The target was an anti-sigma factor antagonist from Planctomycetota, possibly a single domain of the protein.

Target sequence: MGPGASTALVEAVGDIDMQRSADFQRGLMEVLDRRPRQIVVDLSGVAYMDSSGVASLVKLLARVRREKIGLRLAGLTSRVRSVFEITRLDSVFDIFGSAQEALQP

Starting nanobody, numbered sequentially rather than by an antibody scheme: EVQLQESGGGLVQAGGSLRLSCAASGSITGYNALGWYRQAPGKQREVVAVILKSGILYYVDSVKGRFTISRDNAKNTVYLQMNSLKPEDTAVYYCNVAKDLSGIDGEWGKGTLVTVSS

Folding the sequences together gives this model.
Amino acid sequence: MGPGASTALVEAVGDIDMQRSADFQRGLMEVLDRRPRQIVVDLSGVAYMDSSGVASLVKLLARVRREKIGLRLAGLTSRVRSVFEITRLDSVFDIFGSAQEALQP
Amino acid sequence: EVQLQESGGGLVQAGGSLRLSCAASGSITGYNALGWYRQAPGKQREVVAVILKSGILYYVDSVKGRFTISRDNAKNTVYLQMNSLKPEDTAVYYCNVAKDLSGIDGEWGKGTLVTVSS
């Protein structure tokens, strides 16, 4: 699987809190270990995310920048979007209304 | 030691849909990765879709937006909904339960053949 040939779609399901954030982060890193050109993280199934979940996404961002992998987030729910806006992370990530939009070239 | 049995394969026209099921002989909640892989004649087995215990669903690029993986823990069953099928989706589809995305040291089903005609 070459860097320019693949997009990995990751769908997160369920809340991402302190108890689940380590597994969430590990799963994201497992996907990146397959060396995709781009990763799309669909968050439409996530009603709640606390600071540990946000930290996992920031760690993902740091790694994709280091490895020159594309990163797109999609489907932020209203509570999650509010967290991103308060922390100004909405300007740091490429955010799309849906995974379908994010999967377009 | 869990045993896996796939079903739902068959012959379908391009553009059609199939739903594959994978029944496990015991609980699947203890595995970190539940997935579907496929092998076309003369090719290596490749990942199609995987559910990680973390709640992450992973899909290979060629099936994204067309295939959906899911599970029913009460029935110890993993599903693959396959929509908008293409001739290049023709393969034997295998169910796998494992400790990670690699599928290494996991349990494999016997496979179910999917043929997509043009």
């Amino acid at each position: 699987m070459g860097p320019g040939a693949s997009t990995a779609l990751v769908e997160a399901v369920g809340d991402i809190d302190m108890q689940r954030s380590a597994d969430f982060q590990r799963g994201l890193m497992e996907v990146l270990d397959r060396r995709p050109r781009q990763i799309v993280v669909d968050l439409s199934g996530v009603a709640y995310m606390d600071s540990s979940g946000v930290a996992s996404l920031v760690k993902l961002l740091a790694r994709v920048r280091r490895e020159k992998i594309g990163l797109r987030l999609a489907g932020l729910t209203s509570r999650v979007r509010s967290v991103f806006e308060i922390t100004r992370l909405d300007s740091v990530f490429d955010i799309f209304g849906s995974a379908q939009e994010a999967l377009q070239p | 030691e869990v045993q896996l049995q796939e079903s739902g394969g068959g012959l379908v026209q391009a553009g059609g849909s199939l739903r594959l099921s994978c029944a496990a002989s015991g609980s699947i909640t203890g595995y970190n990765a539940l997935g579907w892989y496929r092998q076309a004649p003369g090719k290596q087995r490749e990942v199609v879709a995987v559910i990680l215990k973390s709640g992450i669903l992973y899909y290979v690029d060629s099936v994204k937006g067309r295939f959906t993986i899911s599970r029913d823990n009460a029935k110890n069953t993993v599903y693959l909904q396959m929509n908008s099928l293409k001739p290049e989706d023709t393969a034997v589809y295998y169910c796998n339960v494992a400790k990670d995305l690699s599928g290494i040291d996991g349990e494999w089903g016997k496979g179910t053949l999917v043929t997509v005609s043009s």

All structures and outcomes described here were predicted by computation, and none was checked by experiment.

## Candidate 1: L52F and G55E

The first mutations, L52F and G55E, lay in the binder's CDR2, where Leu52 rested against the target's Gly27 and Gly55 formed a backbone hydrogen bond with the target's Val13. The candidate was predicted to bind worse than the starting design, which remained the running best. No reliable complex emerged. Either larger side chain may have crowded the interface.

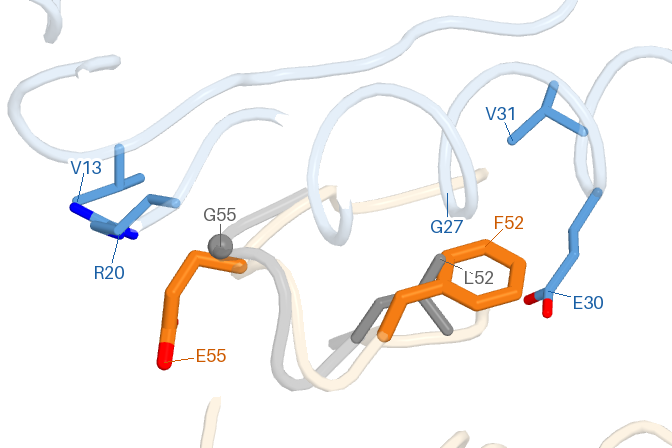
G55E and L52F near target Val13, Arg20 and Gly27, with old side chains gray, new ones orange and target residues blue. Dashes in these pictures mark polar contacts in a single prediction; only those that persist from model to model count as bonds in the text.

## Candidate 2: I56N and Y58D

I56N and Y58D made two CDR2 side chains more polar. Ile56 had contacted the target's Val10, Phe24, Gly27 and Leu28, and Tyr58 its Ala8, Val31 and Arg34. Computed binding went down, and both mutations were dropped. The binder's placement became uncertain, plausibly because polar groups are costly to bury against a largely hydrophobic surface.

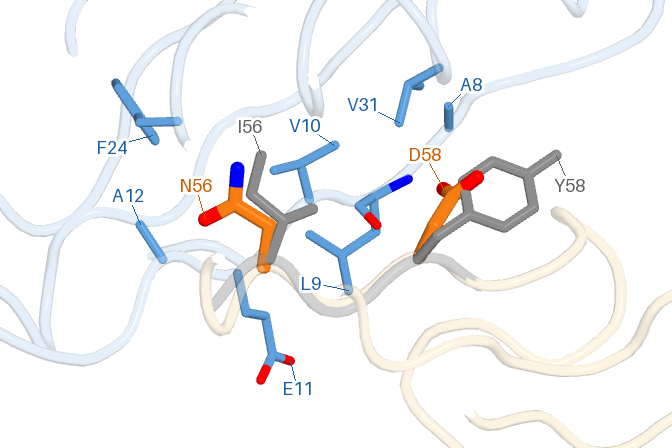
I56N and Y58D, laid onto the earlier design's pose, near target Ala8, Val10, Phe24 and Val31.

## Candidate 3: S54A and L57F

S54A replaced a serine that touched the target's Asp23 and hydrogen-bonded through backbone to Arg20. L57F replaced a leucine that lay against the target's Glu11 and paired with its backbone. This candidate was predicted to bind far better and became the running best. Both hydrogen bonds survived, while Ala54 also reached target Phe24 and Phe57 settled against target Val13. Elsewhere, binder Val47 and Lys53 gained contacts as Ile56 and Tyr59 lost some. Added nonpolar packing may explain the gain, though neither mutation could be credited alone.

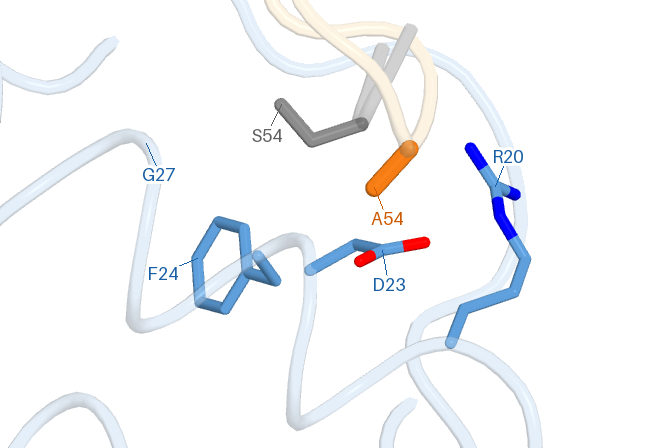
S54A beside target Arg20, Asp23, Phe24 and Gly27.

## Candidate 4: A54G and Y58F

A54G trimmed the binder residue facing target Arg20, Asp23 and Phe24, and Y58F removed the hydroxyl from a ring lying on target Ala8 and Val31. Computed binding went up, so both were carried forward. Gly54 only grazed the target, but Phe58 added target Arg34, and binder Ile56 regained its hold on Val10 and Leu28. Together the mutations may have let CDR2 sit more snugly.

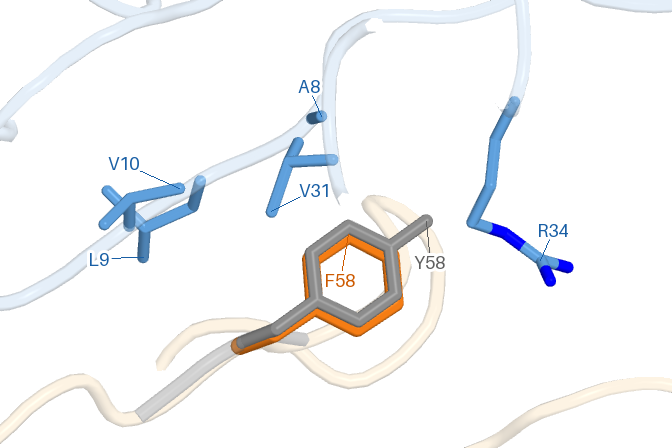
Y58F near target Ala8, Val10, Val31 and Arg34.

## Candidate 5: I56N and F58L

I56N was next paired with F58L. Ile56 had nestled among target Val10, Phe24, Gly27 and Leu28, while Phe58 covered target Ala8, Val31 and Arg34. The pair was predicted to diminish binding sharply and was discarded. No dependable binding mode was found. Since leucine preserved the hydrophobic character of position 58, the polar Asn56 was the likelier cause.

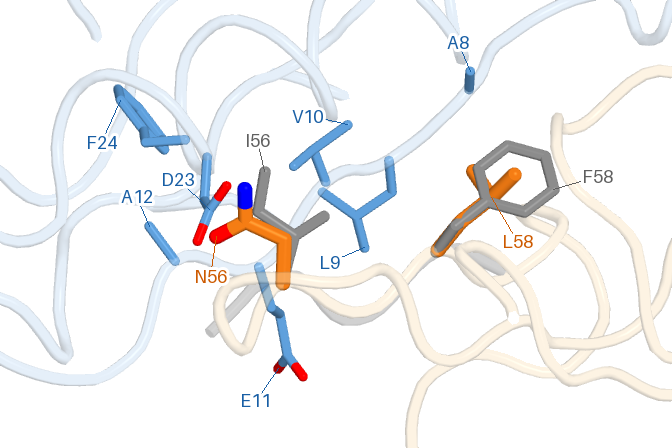
I56N and F58L near target Ala8, Val10 and Phe24.

## Candidate 6: G54F

G54F put an aromatic ring where the binder's glycine had just brushed target Arg20, Asp23 and Phe24. Computed binding fell steeply, and Gly54 stayed. The complex could not be modelled with confidence. Serine, alanine and glycine had all fitted here, which suggested that there was room beside the target helix only for small residues.

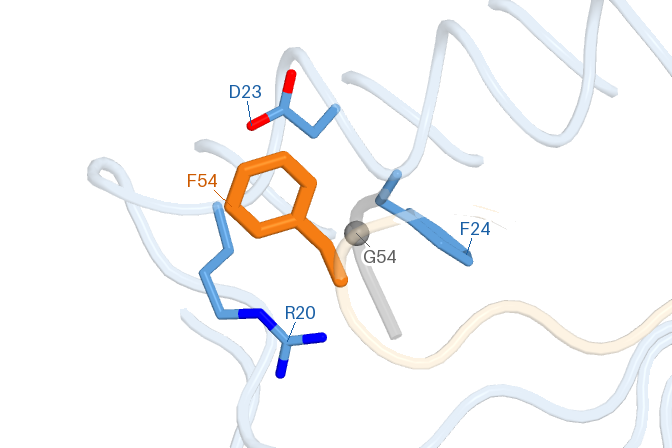
G54F beside target Arg20, Asp23 and Phe24.

## Candidate 7: I56L

I56L exchanged isoleucine for its isomer at the site lined by target Val10, Phe24, Gly27 and Leu28. Predicted to bind better, this candidate became the running best. Leu56 kept all those contacts and added target Ala12. Leucine branches farther from the backbone, and that shape probably filled the space between the target's strand and helix more completely.

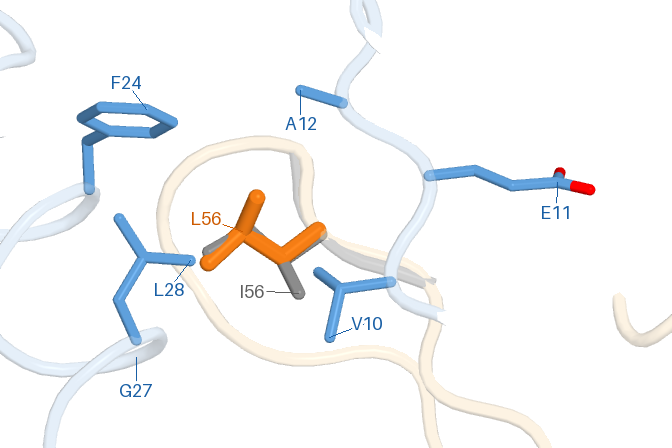
I56L among target Val10, Ala12, Phe24, Gly27 and Leu28.

## Candidate 8: N32I and G55K

N32I altered a CDR1 residue in faint contact with target Arg26, and G55K altered the glycine bonded to the backbone of target Val13. The candidate was predicted to bind much worse and was set aside. Ile32 remained peripheral, and Lys55 kept the bond but lay against target Arg20. In CDR3, Leu101 lost its packing on target Glu30. Repulsion between the lysine and arginine was one possible cause, although the mutations were not tried separately.

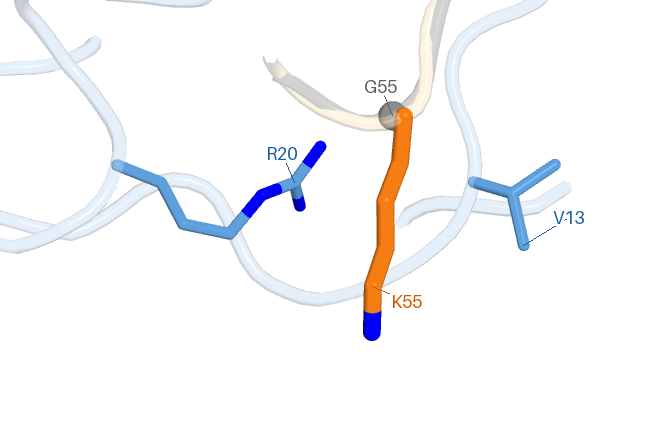
G55K near target Val13 and Arg20.

## Candidate 9: Y59L

Y59L replaced a CDR2 tyrosine that paired with the backbone of target Leu9 and lay against Glu11. Computed binding dropped markedly, so the tyrosine was retained. Leu59 preserved both interactions, and binder Lys64 even gained salt bridges to target Glu11 and Asp42. The contacts thus did not explain the loss, though a broad ring may cover the strand better than leucine.

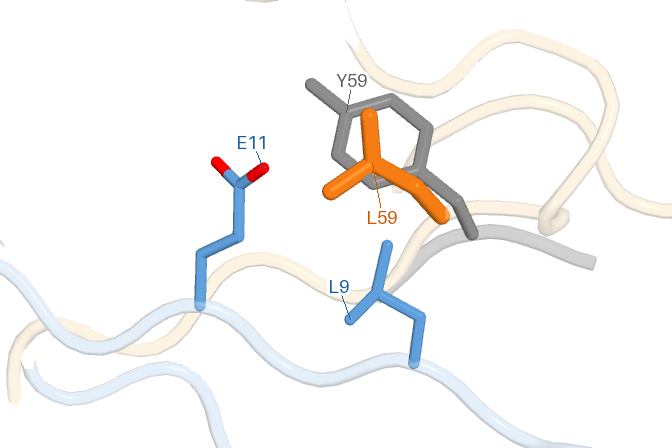
Y59L beside target Leu9 and Glu11.

## Candidate 10: F58L and I104A

F58L changed the side chain lying on target Ala8, Val31 and Arg34, while I104A shortened a CDR3 residue with no persistent target contact. The mutations were predicted to boost binding and joined the running best. Leu58 kept Ala8 and Val31 and exchanged Arg34 for target Met1. Binder Val47 also left Arg34, and framework Asp61 gained a backbone hydrogen bond with target Thr7. The smaller leucine may have allowed the strands to pair further, but an indirect effect of Ala104, still away from the target, could not be excluded.

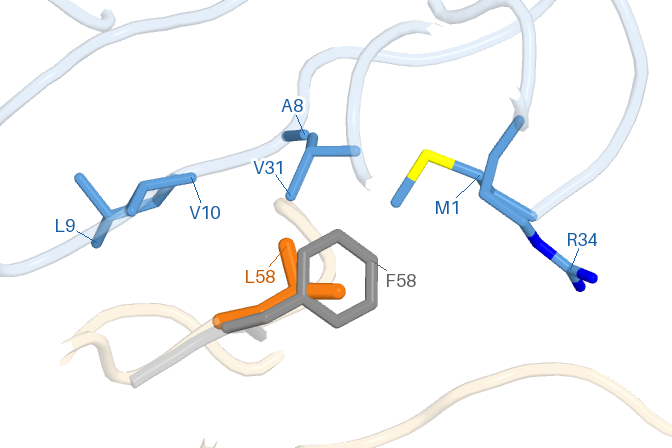
F58L near target Met1, Ala8, Val31 and Arg34.

## Candidate 11: F57A and L58F

F57A removed the ring that rested on target Val13, and L58F enlarged the residue touching target Met1, Ala8 and Val31. Computed binding went down substantially, and neither was kept. Ala57 still paired with the backbone of target Glu11 but no longer reached Val13. Phe58 lost Met1, and the bond from binder Asp61 to target Thr7 disappeared, although binder Tyr59 gained packing on Leu9. Reduced strand coverage and shorter pairing may both have contributed.

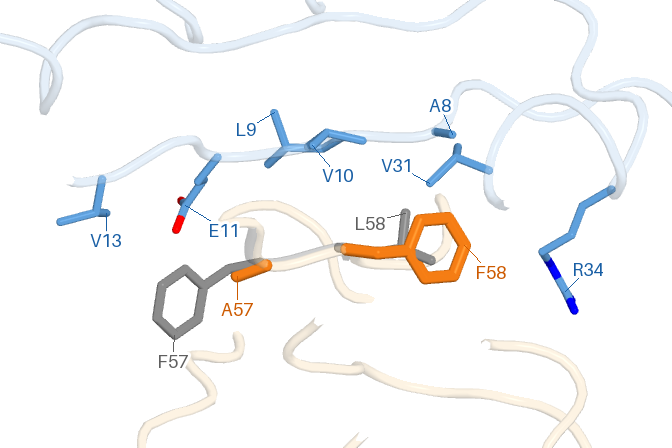
L58F and F57A near target Ala8, Glu11, Val13 and Val31.

## Candidate 12: L56I and F57L

L56I and F57L restored two starting residues. Leu56 had contacted target Val10, Ala12, Phe24, Gly27 and Leu28, and Phe57 had covered target Val13. This combination was predicted to bind worse, leaving the running best unchanged. Ile56 lost Ala12, whereas Leu57 still touched Val13, and binder Tyr59 picked up target Leu9. Undoing the gain of candidate 7 might have been enough to cause the decline.

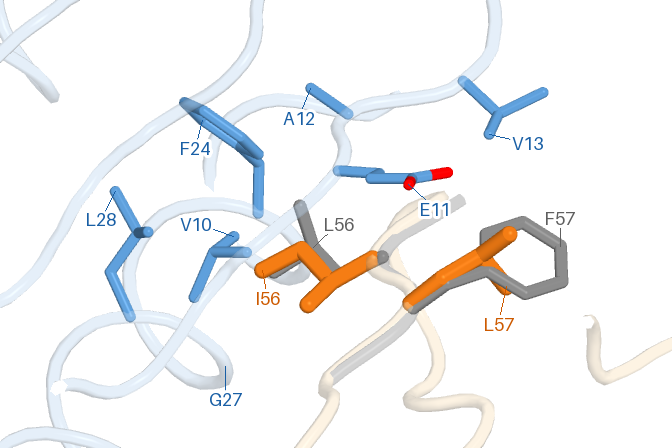
L56I and F57L near target Val10, Ala12, Val13 and Phe24.

## Candidate 13: N32E and L58F

N32E placed a negative charge where the binder's asparagine skimmed target Arg26, and L58F replaced the leucine on target Met1, Ala8 and Val31. A large fall in computed binding followed, and both were rejected. The binder had no well-defined position on the target. Phe58 had been accommodated in earlier complexes, so suspicion fell on Glu32 or the combination, despite the nearby arginine.

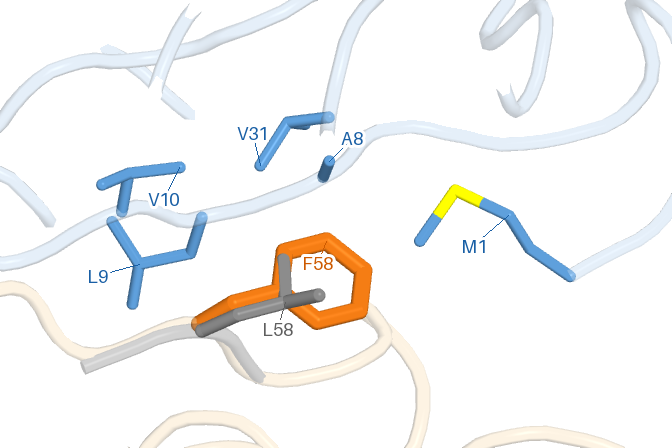
L58F, laid onto the earlier design's pose, near target Met1, Ala8 and Val31.

## Candidate 14: L56N and L58M

L56N changed the leucine seated among target Val10, Ala12, Phe24, Gly27 and Leu28, and L58M the one against target Met1, Ala8 and Val31. The candidate was predicted to bind far worse and was not carried forward. As with each earlier Asn56 variant, no convincing complex formed. That recurrence with different residues at position 58 pointed to the cost of burying an amide in a nonpolar pocket.

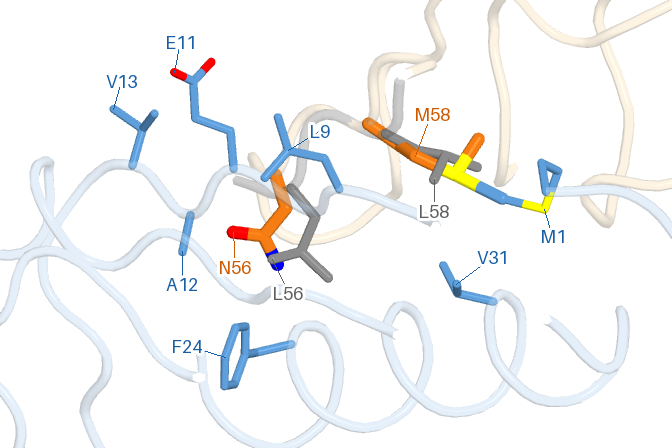
L56N and L58M near target Met1, Ala12, Phe24 and Val31.

## Candidate 15: F57L and K99Q

F57L reduced the side chain on target Val13, while K99Q neutralized a CDR3 lysine that lightly touched target Arg26. These mutations were predicted to diminish binding, and the running best stood. Leu57 kept Val13 and the backbone bond to Glu11, Gln99 only brushed target Arg26 and Glu30, and binder Tyr59 gained target Leu9. The contacts offered no clear cause, although the result agreed with a preference for an aromatic residue at position 57.

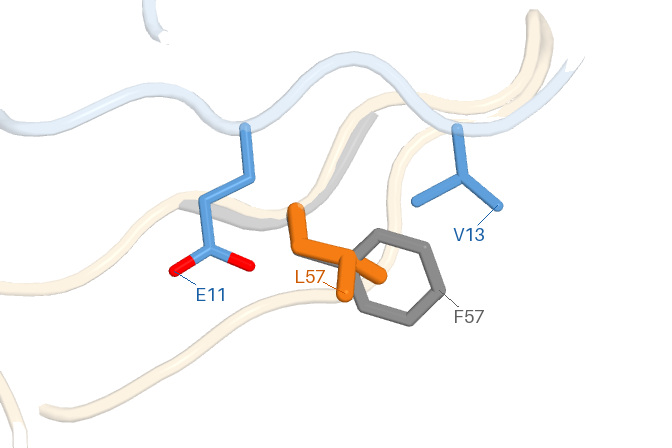
F57L beside target Glu11 and Val13.

## Candidate 16: G55N and L56R

G55N replaced the glycine paired with target Val13, and L56R replaced the leucine held by target Val10, Ala12, Phe24, Gly27 and Leu28. Computed binding went down sharply, and both mutations were dropped. No trustworthy arrangement of the complex was obtained. A long, charged arginine was probably ill suited to that pocket, and losing the glycine may have added strain.

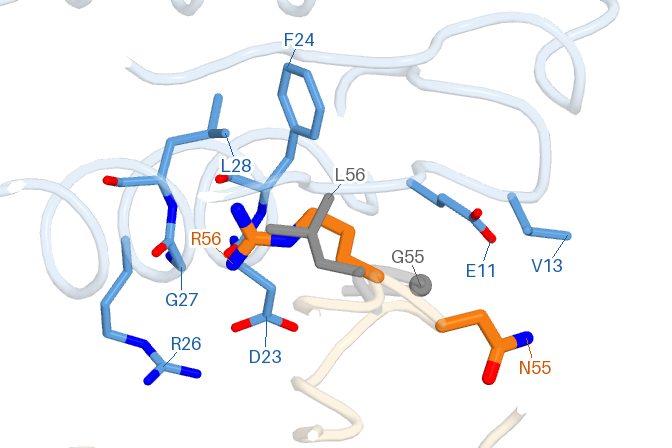
L56R and G55N, laid onto the earlier design's pose, near target Val13, Phe24, Gly27 and Leu28.

## The resulting design

Candidate 10 was the best overall. It carried S54G, I56L, L57F, Y58L and I104A, had a confidently modelled interface, and was predicted to bind far better than the starting nanobody.

Final sequence: EVQLQESGGGLVQAGGSLRLSCAASGSITGYNALGWYRQAPGKQREVVAVILKGGLFLYVDSVKGRFTISRDNAKNTVYLQMNSLKPEDTAVYYCNVAKDLSGADGEWGKGTLVTVSS

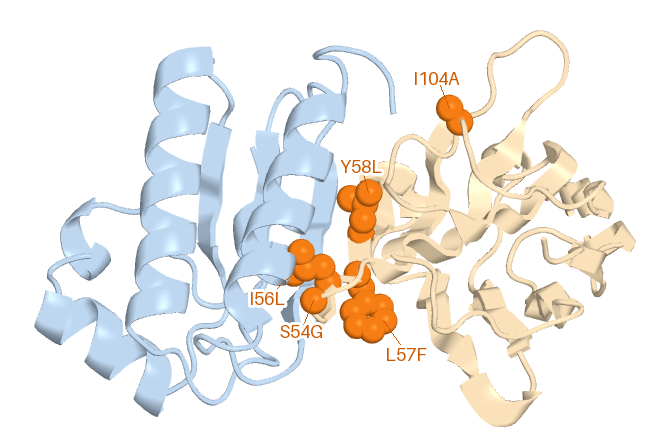
The whole final complex, with the target pale blue, the binder pale orange and side chains that differ from the start as orange spheres.

The predictions favored a binder that extended the target's sheet, with Gly55, Phe57, Tyr59 and Asp61 forming backbone hydrogen bonds to target Val13, Glu11, Leu9 and Thr7, respectively. Binder positions 56 and 58 called for hydrophobic side chains between that strand and the helix. Leucine outperformed isoleucine at 56 and was also present at 58 in the best design, though never isolated there. Aromatic residues were favored along the strand, clearly for Tyr59 and more tentatively for Phe57, while position 54 suited a small residue. Binder Leu52, Lys53 and Leu101 completed the contact with the target helix.

The predictions argued against bulk at 54, leucine at 59, and polar or charged residues at 56. Every candidate that replaced Gly55 or Asn32 also had lower computed binding, although each carried another mutation. Overall, they favored preserved backbone pairing and well-fitted nonpolar side chains, and added salt bridges were no guarantee of better computed binding.